Client: The target is a bacterial surface-adhesin protein E-like domain-containing protein, with this sequence: MKTILFSILLLFSINGVAHNWKKVAKNKDGSSFYIDGDNMKKHNRLVYFWELSDFLEPLSGGVNSAISKYKVDCTEEKQTHLNLTFYSQSMSKGRILYEFSPNKIEYPKPKEIGYIVMKFACDNAR

The starting nanobody, numbered sequentially along its chain, is: QVQLVESGGGLVQAEGSLRLSCLVSGDTSHVYETGWYRQAPGKQREFVARILVFGTAYYADSVRGRFTISKDNSKKTLYLQMGSLQPEDTAVYYCRLGQRGVYWGQGTQVTVSS

In silico complex, binder last:
């Protein structure tokens, strides 16, 4: 009986975070952009979040969606693109086609898709 | 927003050359791919050439060896150098950018006379 309880607890620890994609923007080509509503983490003035890009027209090589991880200083409106993963199907389904760490610092401007997503994260992170 | 403006099309005789340009304006962050496509009358738009985020260029079989794609990041311009042109290369040529979504230019007409 004690071994069964330990195994159940371990299964809870192994299962990763389920993404809860909330749509926050759509661009002119019909692609949609989501933020993971369950994983916006605020640490002092920095917010960490994930963005899902769901492409209506796939990128070359069969890329139908992408997940980006960002950290943002909401006071300076300065964000760093920490990770980018390309997926073979819509909504991060299928196989990972490519993954890399751009580590690029950006200053999204109002009315850009990136600003809309960043502002949502900054306004809603706890 | 991103805008793409093609130029450099025109009428050229067979075996001639043209260089197309595509000026990219607006937000150029997160560019994952840039490329050229073409559409001949009554046909579907088809791939011509692309450069992926890692810098490798890819070509359709029908243009390999005759066309060269390149880009100048400082001028935000994508180029297509077209050589040994044939009448079957006649089409509207479109610039395409893959970023947060896909963007198309309005196209530039290339007409190759025999």
């Amino acid at each position: 009986m004690k071994t069964i309880l330990f195994s159940i607890l371990l299964l809870f620890s192994i299962n990763g975070v389920a993404h809860n994609w909330k749509k926050v923007a759509k661009n002119k080509d019909g692609s949609s952009f989501y933020i993971d509503g369950d994983n916006m983490k605020k640490h002092n003035r920095l917010v960490y979040f994930w963005e899902l890009s769901d492409f209506l027209e796939p990128l070359s090589g069969g890329v139908n969606s992408a997940i980006s991880k960002y950290k943002v200083d909401c006071t300076e409106e300065k964000q760093t693109h920490l990770n980018l993963t390309f997926y073979s199907q819509s909504m991060s389904k299928g196989r990972i086609l490519y993954e890399f760490s751009p580590n690029k610092i950006e200053y999204p401007k109002p009315k850009e898709i990136g600003y809309i997503v960043m502002k949502f994260a900054c306004d809603n992170a706890r | 927003q991103v805008q793409l403006v093609e130029s450099g099309g025109g009428l050229v005789q067979a075996e001639g050359s043209l260089r197309l340009s595509c000026l990219v304006s607006g937000d150029t962050s997160h560019v994952y791919e840039t490329g050229w496509y073409r559409q001949a009358p009554g046909k579907q738009r088809e791939f011509v050439a692309r450069i992926l985020v890692f810098g490798t260029a890819y070509y359709a079989d029908s243009v390999r060896g005759r066309f060269t794609i390149s880009k100048d990041n400082s001028k935000k311009t994508l180029y297509l150098q077209m050589g040994s042109l044939q009448p079957e290369d006649t089409a509207v040529y479109y610039c395409r950018l893959g970023q947060r979504g896909v963007y198309w230019g309005q196209g530039t007409q290339v007409t190759v006379s025999s």

Consultant: All structures and binding effects here are model predictions, not experimental findings.

Client: The first candidate has Y32N in CDR1, with R100K and Y103N in CDR3. How does it fare?

Consultant: Y32 rests on target L59, L84 and F86, and Y103 grazes target N27. R100 salt-bridges target E51, hydrogen-bonds to N27 and Y70, and lies against F33 and I113. The candidate ranks worse and has no reliable pose. Asparagine may be too polar for the greasy patch, and lysine lacks arginine's spread of hydrogen-bond donors.

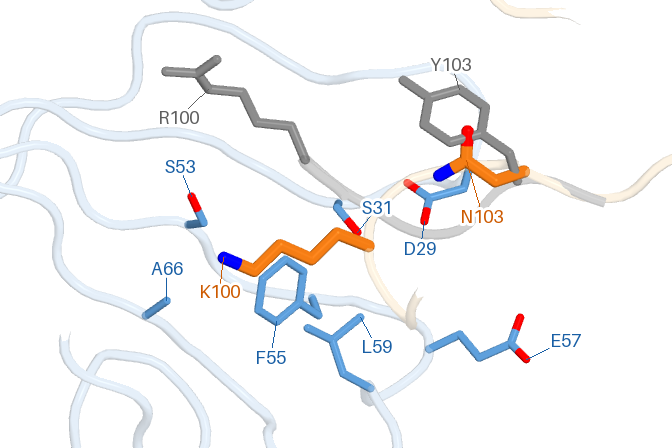
R100K and Y103N overlaid on the earlier pose near target D29, F55 and E57, with old side chains gray, new ones orange and target residues blue. Here and below, any dashes link polar atoms that lie close in one sampled model; the discussion ignores those that don't recur across predictions.

Client: What about D27N in CDR1 with R96I in CDR3?

Consultant: D27 sits against the like-charged target E112, while R96 salt-bridges target E57 and bonds to the P58 backbone. The predicted effect is negative, with the pose uncertain. Losing the salt bridge may outweigh any relief from repulsion.

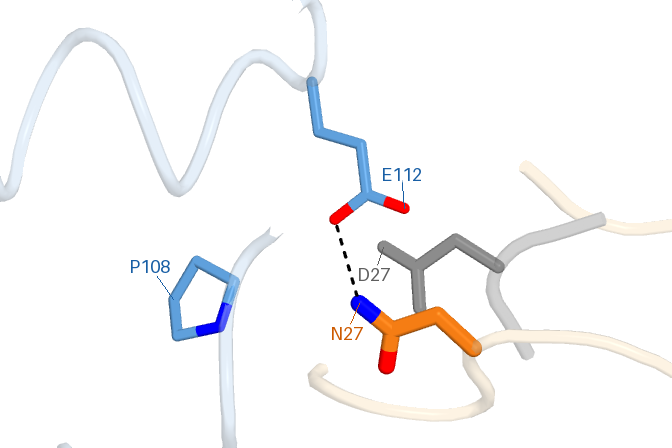
D27N beside target P108 and E112.

Client: And H30S in CDR1, F54E in CDR2 and R100H?

Consultant: H30 hydrogen-bonds to target Y70, H81 and E106, F54 leans on target Y98, and R100 pairs with target E51. These changes are expected to hurt. No dependable pose emerges, perhaps because the shorter residues at 30 and 100 cannot reach their polar partners.

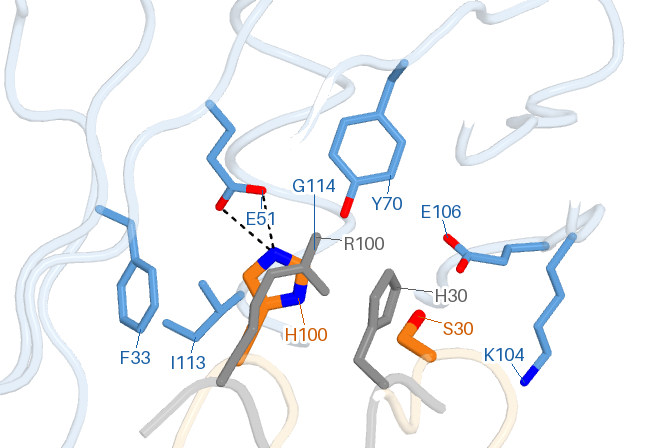
R100H and H30S near target E51, Y70 and E106.

Client: Suppose we take E33R in CDR1 and G101I in CDR3.

Consultant: E33 touches target L59 and hydrogen-bonds to both side chain and backbone of S60. G101 skims target residues including N27, D29 and F55. This is expected to be a weaker binder, with no settled placement. Arginine probably cannot replace glutamate as a hydrogen-bond acceptor, and isoleucine may crowd the loop.

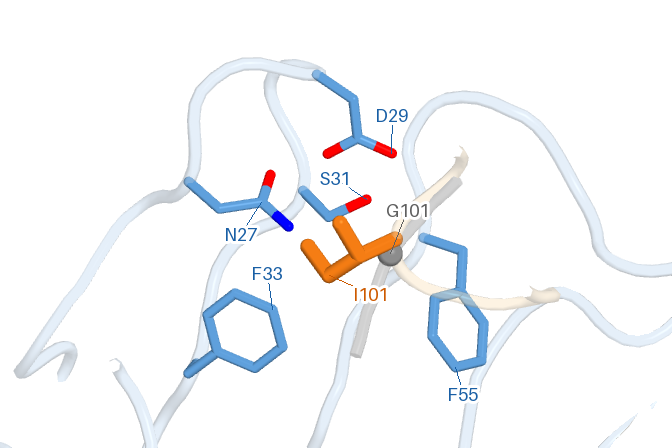
G101I overlaid on the earlier pose near target N27, D29 and F55.

Client: How about Y32M, E33T and, in CDR3, V102S?

Consultant: Y32 covers the target's L59 patch and E33 holds its S60. V102 touches target E57 and bonds through its backbone to D29. The set is predicted to be damaging. The pose is unreliable, so I can only suggest that threonine is too short to reach S60.

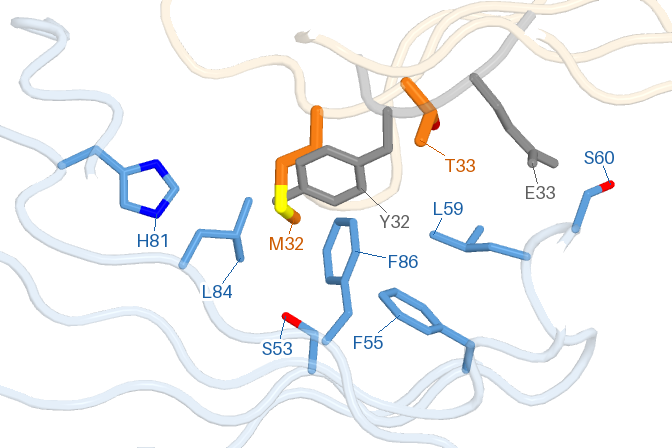
Y32M and E33T near target L59, S60 and F86.

Client: What do F54E and G55V in CDR2 do alongside G101N?

Consultant: F54 lies on target Y98, G55 has no steady partner, and G101 only brushes the target. This candidate ranks far better and becomes the running best, carrying all three forward. The pose shifts: E54 meets target F100, V55 nestles against F86, Y98 and F100, and N101 touches E112 and bonds to the I113 backbone. Binder Y32 also gains a hydrogen bond to target S53. Covering the aromatic patch and adding a backbone bond plausibly help, though no change can be credited alone.

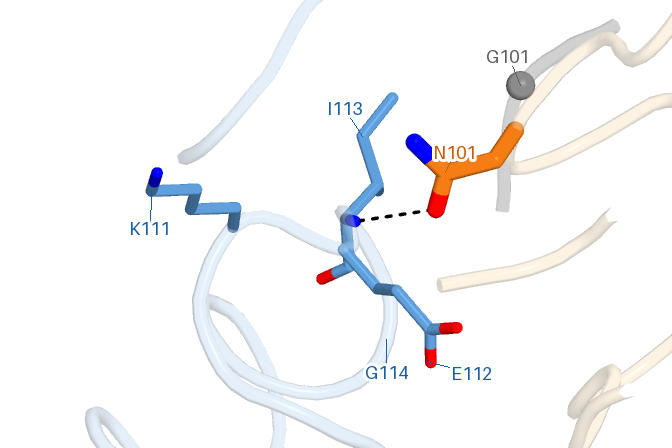
G101N near target E112 and I113, with the old binder overlaid on the new pose.

Client: From there, what about Y32F, Y103W and, in CDR2, L52I?

Consultant: Y32 now bonds to target S53 and S68 while covering F55, L59, L84 and F86. L52 sits on target L59, F86 and Y98, and Y103 bonds to target E112. The predicted effect is strongly negative, leaving no credible pose. Both tyrosine hydroxyls go, and isoleucine branches differently, but the cause is unresolved.

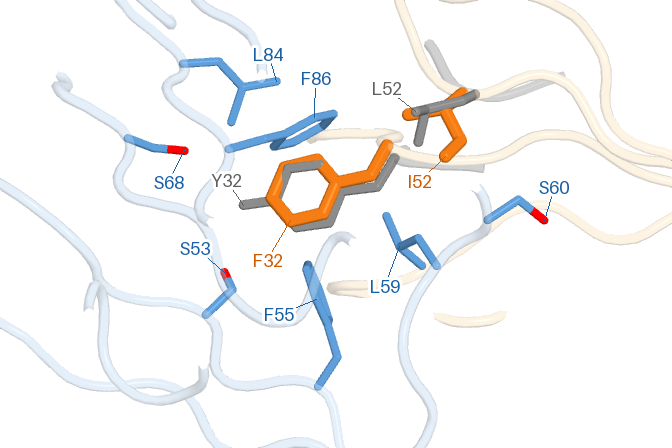
Y32F and L52I near target S53, L59 and F86.

Client: And L52M with R100L?

Consultant: L52 occupies the hydrophobic patch at target F86, and R100 bonds to target E51 and Y70. The pair is expected to hurt badly. M52 keeps target F86 and Y98 but trades L59 for S60 and V63. L100 still touches target F33 and I113 but makes neither polar bond, suggesting that nonpolar contact alone is insufficient there.

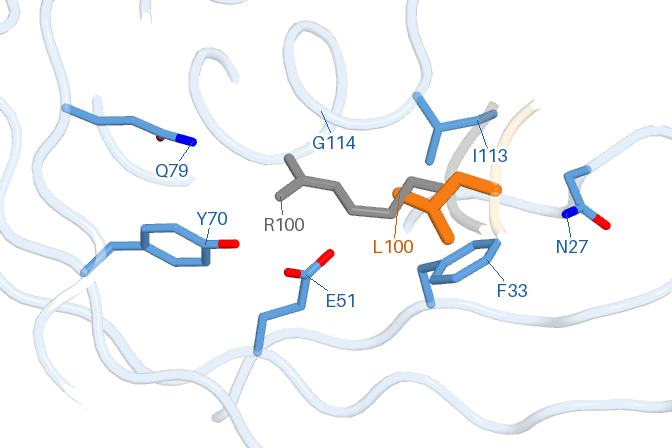
R100L among target F33, E51, Y70 and I113.

Client: What happens with Y32L and, in CDR3, Q99R?

Consultant: Y32 combines its nonpolar contacts with bonds to target S53 and S68. Q99 lies on target F55 and L59, its backbone bonded to N27. The candidate ranks worse. L32 retains target F55, L59 and L84 but loses F86 and the hydrogen bonds, while R99 adds a salt bridge to target D29. That bridge evidently does not ensure a gain, and either change could be responsible.

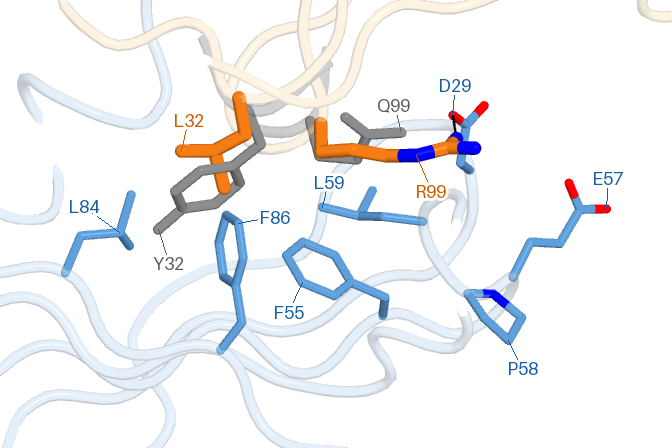
Y32L and Q99R near target D29, F55, L59 and L84.

Client: Consider S29M in CDR1 with R50K in CDR2.

Consultant: S29 barely reaches target E106 and E112, and R50 hydrogen-bonds to target S60. This is expected to be a much weaker binder. M29 settles against target E106, and K50 touches S60 without the bond. Losing that bond and putting a greasy chain beside an acid may both cost something.

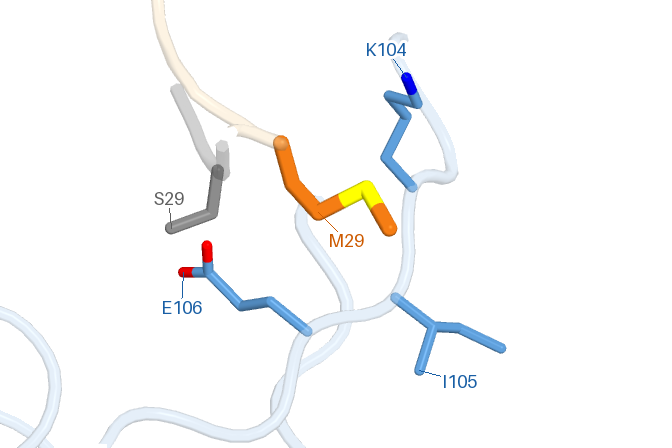
S29M near target K104 and E106, with the old binder overlaid on the new pose.

Client: How do L52Y, neighboring V53I and N101K come out?

Consultant: L52 and V53 share target F86, and N101 bonds to the target's I113 backbone. Together they are predicted to be very damaging. In a shifted pose, Y52 bonds to the target's S60 backbone but leaves L59, I53 moves to L84 and P102, and K101 salt-bridges D29 instead of holding I113. The larger side chains may displace a well-fitted surface.

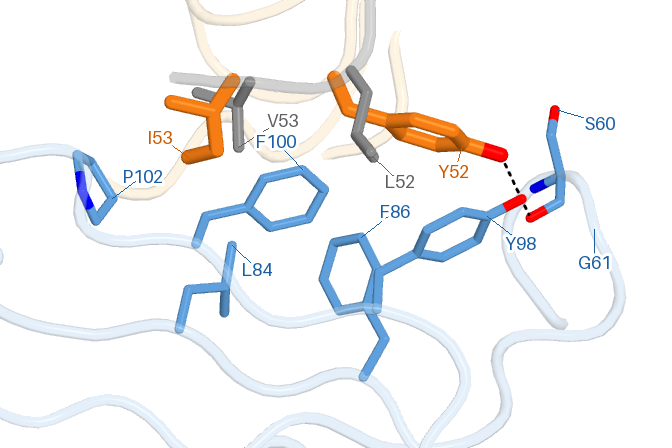
L52Y and V53I near target S60, L84 and F86, with the old binder overlaid on the new pose.

Client: What of D27E, N101S and Y103M?

Consultant: D27 grazes target K109 and E112, N101 touches target E112 and I113, and Y103 bonds to E112. The predicted effect is negative. E27 remains peripheral, and neither S101 nor M103 finds a steady partner, so the binder probably loosens its hold on this edge.

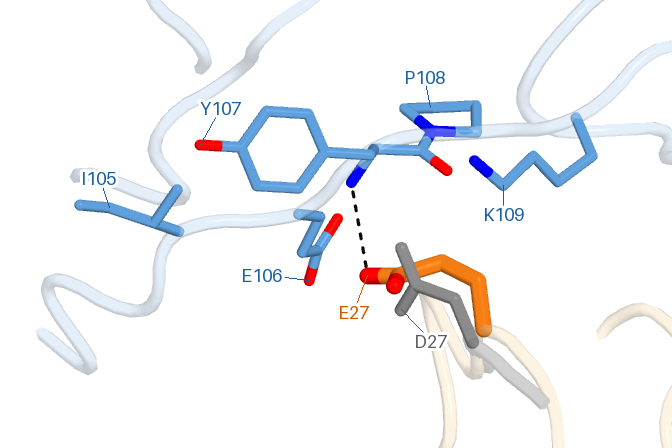
D27E near target E106, Y107 and K109.

Client: And E33L together with L52W?

Consultant: E33 hydrogen-bonds to target S60, and both residues touch target L59. The candidate ranks far worse, without a trustworthy pose. Leucine cannot make glutamate's bonds, and tryptophan may be too large for the space.

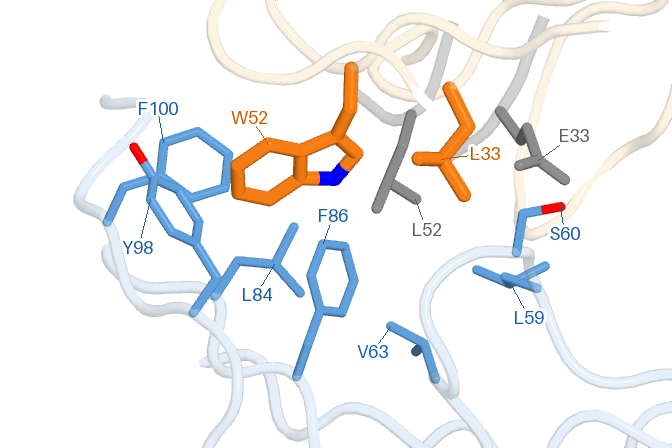
L52W and E33L near target L59, S60 and F86.

Client: What about V55Y and Y103F?

Consultant: V55 rests on target F86, Y98 and F100, while Y103 bonds to target E112. These changes are expected to hurt substantially. Neither new ring keeps a steady contact. Tyrosine may not fit where compact valine does, and phenylalanine has no hydroxyl to offer the acid.

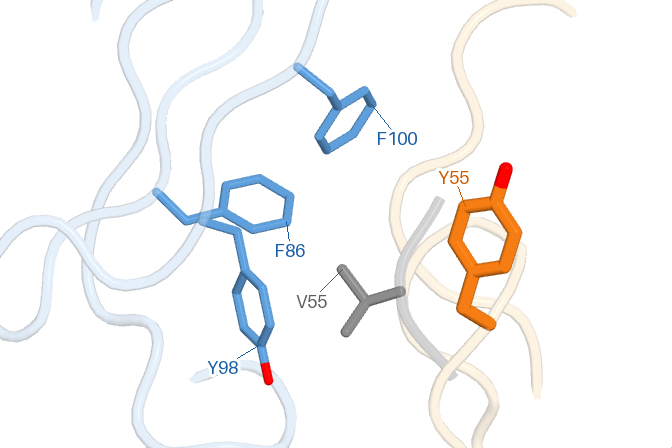
V55Y beside target F86, Y98 and F100.

Client: Suppose the changes are S29T and R100N.

Consultant: S29 hovers near target E106 and E112, and R100 links target E51, Y70, F33 and I113. A weaker binder is expected. The pose moves, with T29 bonding to the target's G114 backbone and N100 merely grazing target D29. Short, neutral asparagine seems unable to take over arginine's role.

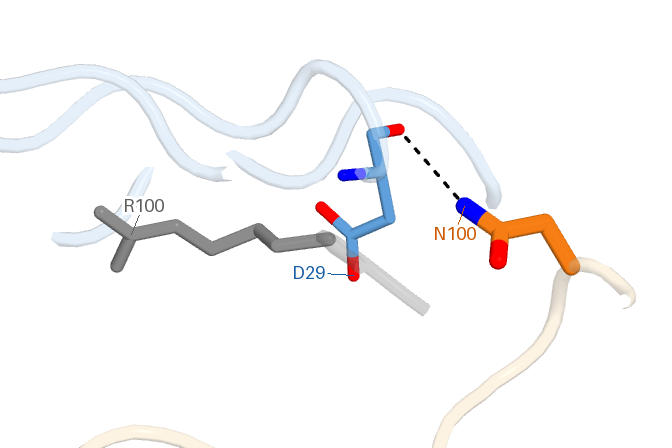
R100N near target D29, with the old binder overlaid on the new pose.

Client: How does S29V with H30Y and L52G fare?

Consultant: S29 has little contact, H30 touches target H81 and bonds through its backbone to E106, and L52 covers target L59, F86 and Y98. The predicted effect is heavily negative. The binder shifts, V29 and Y30 have no stable partners, and G52 only brushes target S60. Removing leucine likely leaves a gap over the hydrophobic patch.

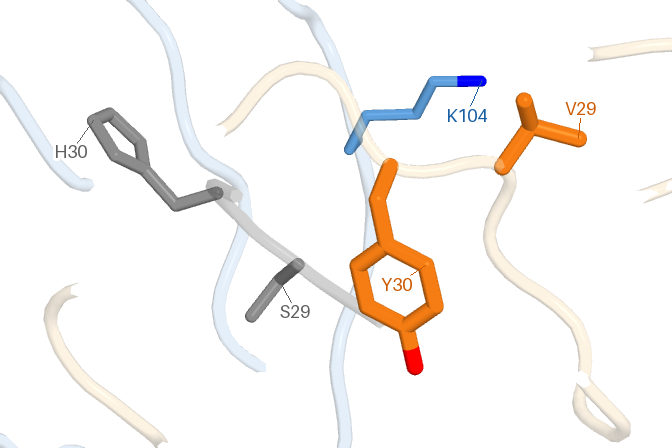
H30Y and S29V near target K104, with the old binder overlaid on the new pose.

Client: And D27E, R50Y and N101Q?

Consultant: D27 skims target K109 and E112, R50 bonds to target S60, and N101 holds the target's I113 backbone. This ranks much worse. E27 presses against the like-charged target E112, Y50 touches S60 without bonding, and Q101 turns to target N27. Repulsion and the lost bonds could each contribute.

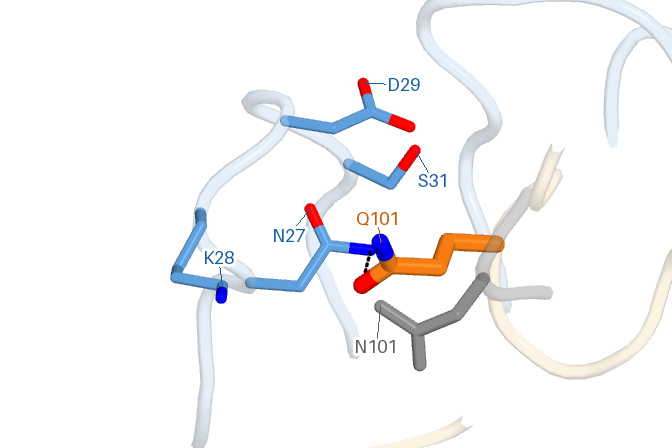
N101Q near target N27 and D29, with the old binder overlaid on the new pose.

Client: What about S29G with L52K?

Consultant: S29 is marginal to the interface, whereas L52 lies among target L59, F86 and Y98. The pair is predicted to be severely damaging, and no convincing pose appears. Placing a charge against those nonpolar side chains is a likely cost.

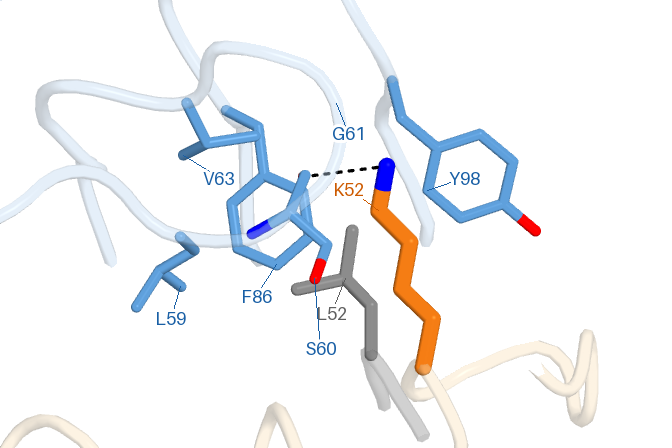
L52K near target L59, F86 and Y98.

Client: What do Y32L and, in CDR3, G98V do?

Consultant: Y32 bonds to target S53 and S68 and covers the patch around L59, while G98 has no steady contact. This is expected to be a much stronger binder, and it becomes the running best. L32 gives up the hydrogen bonds but contacts target F55, L59, L84 and F86, and V98 just brushes L59. The backbones of binder Q1 and R100 gain bonds to target E112 and N27 respectively, though other polar contacts disappear. Since Y32L ranks worse when paired with Q99R, its context seems to matter. Valine may steady CDR3, but the contacts do not explain so large a gain.

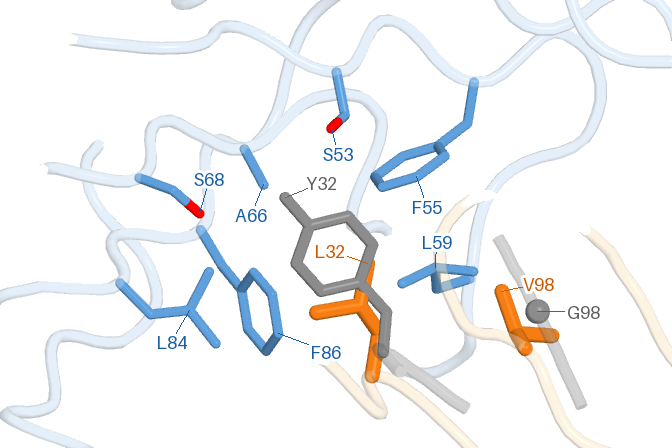
Y32L and G98V near target F55, L59, L84 and F86.

Client: Which design is best overall?

Consultant: That last candidate, which carries Y32L, F54E, G55V, G98V and G101N. It ranks far better than the start, and its predicted interface is confident.

Its sequence is: QVQLVESGGGLVQAEGSLRLSCLVSGDTSHVLETGWYRQAPGKQREFVARILVEVTAYYADSVRGRFTISKDNSKKTLYLQMGSLQPEDTAVYYCRLVQRNVYWGQGTQVTVSS

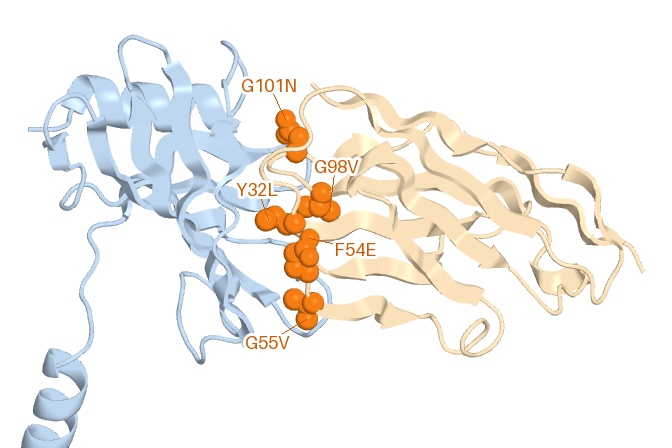
The final complex, with the target pale blue, the binder pale orange and side chains that differ from the start as orange spheres.

Client: So what does this target want from a binder?

Consultant: The predictions favor moderately sized nonpolar side chains over the target's F55, L59, L84, F86, Y98 and F100, supplied by binder L32, L52, V53 and V55. Around that patch they favor specific polar partners: binder E33 and R50 for target S60, and binder H30 for target Y70 and H81. Binder R100 offers both a charge for target E51 and a long chain for F33 and I113. Binder E54, V98 and N101 come with the gains, although none has a prominent final contact beyond E54 on target F100.

The predictions disfavor replacing binder R100 or L52, putting a bulky ring at 55, and giving up the hydrogen bonds to target S60. A new salt bridge to target D29 does not rescue a candidate either. Because every candidate combines changes, these preferences for individual positions remain inferences.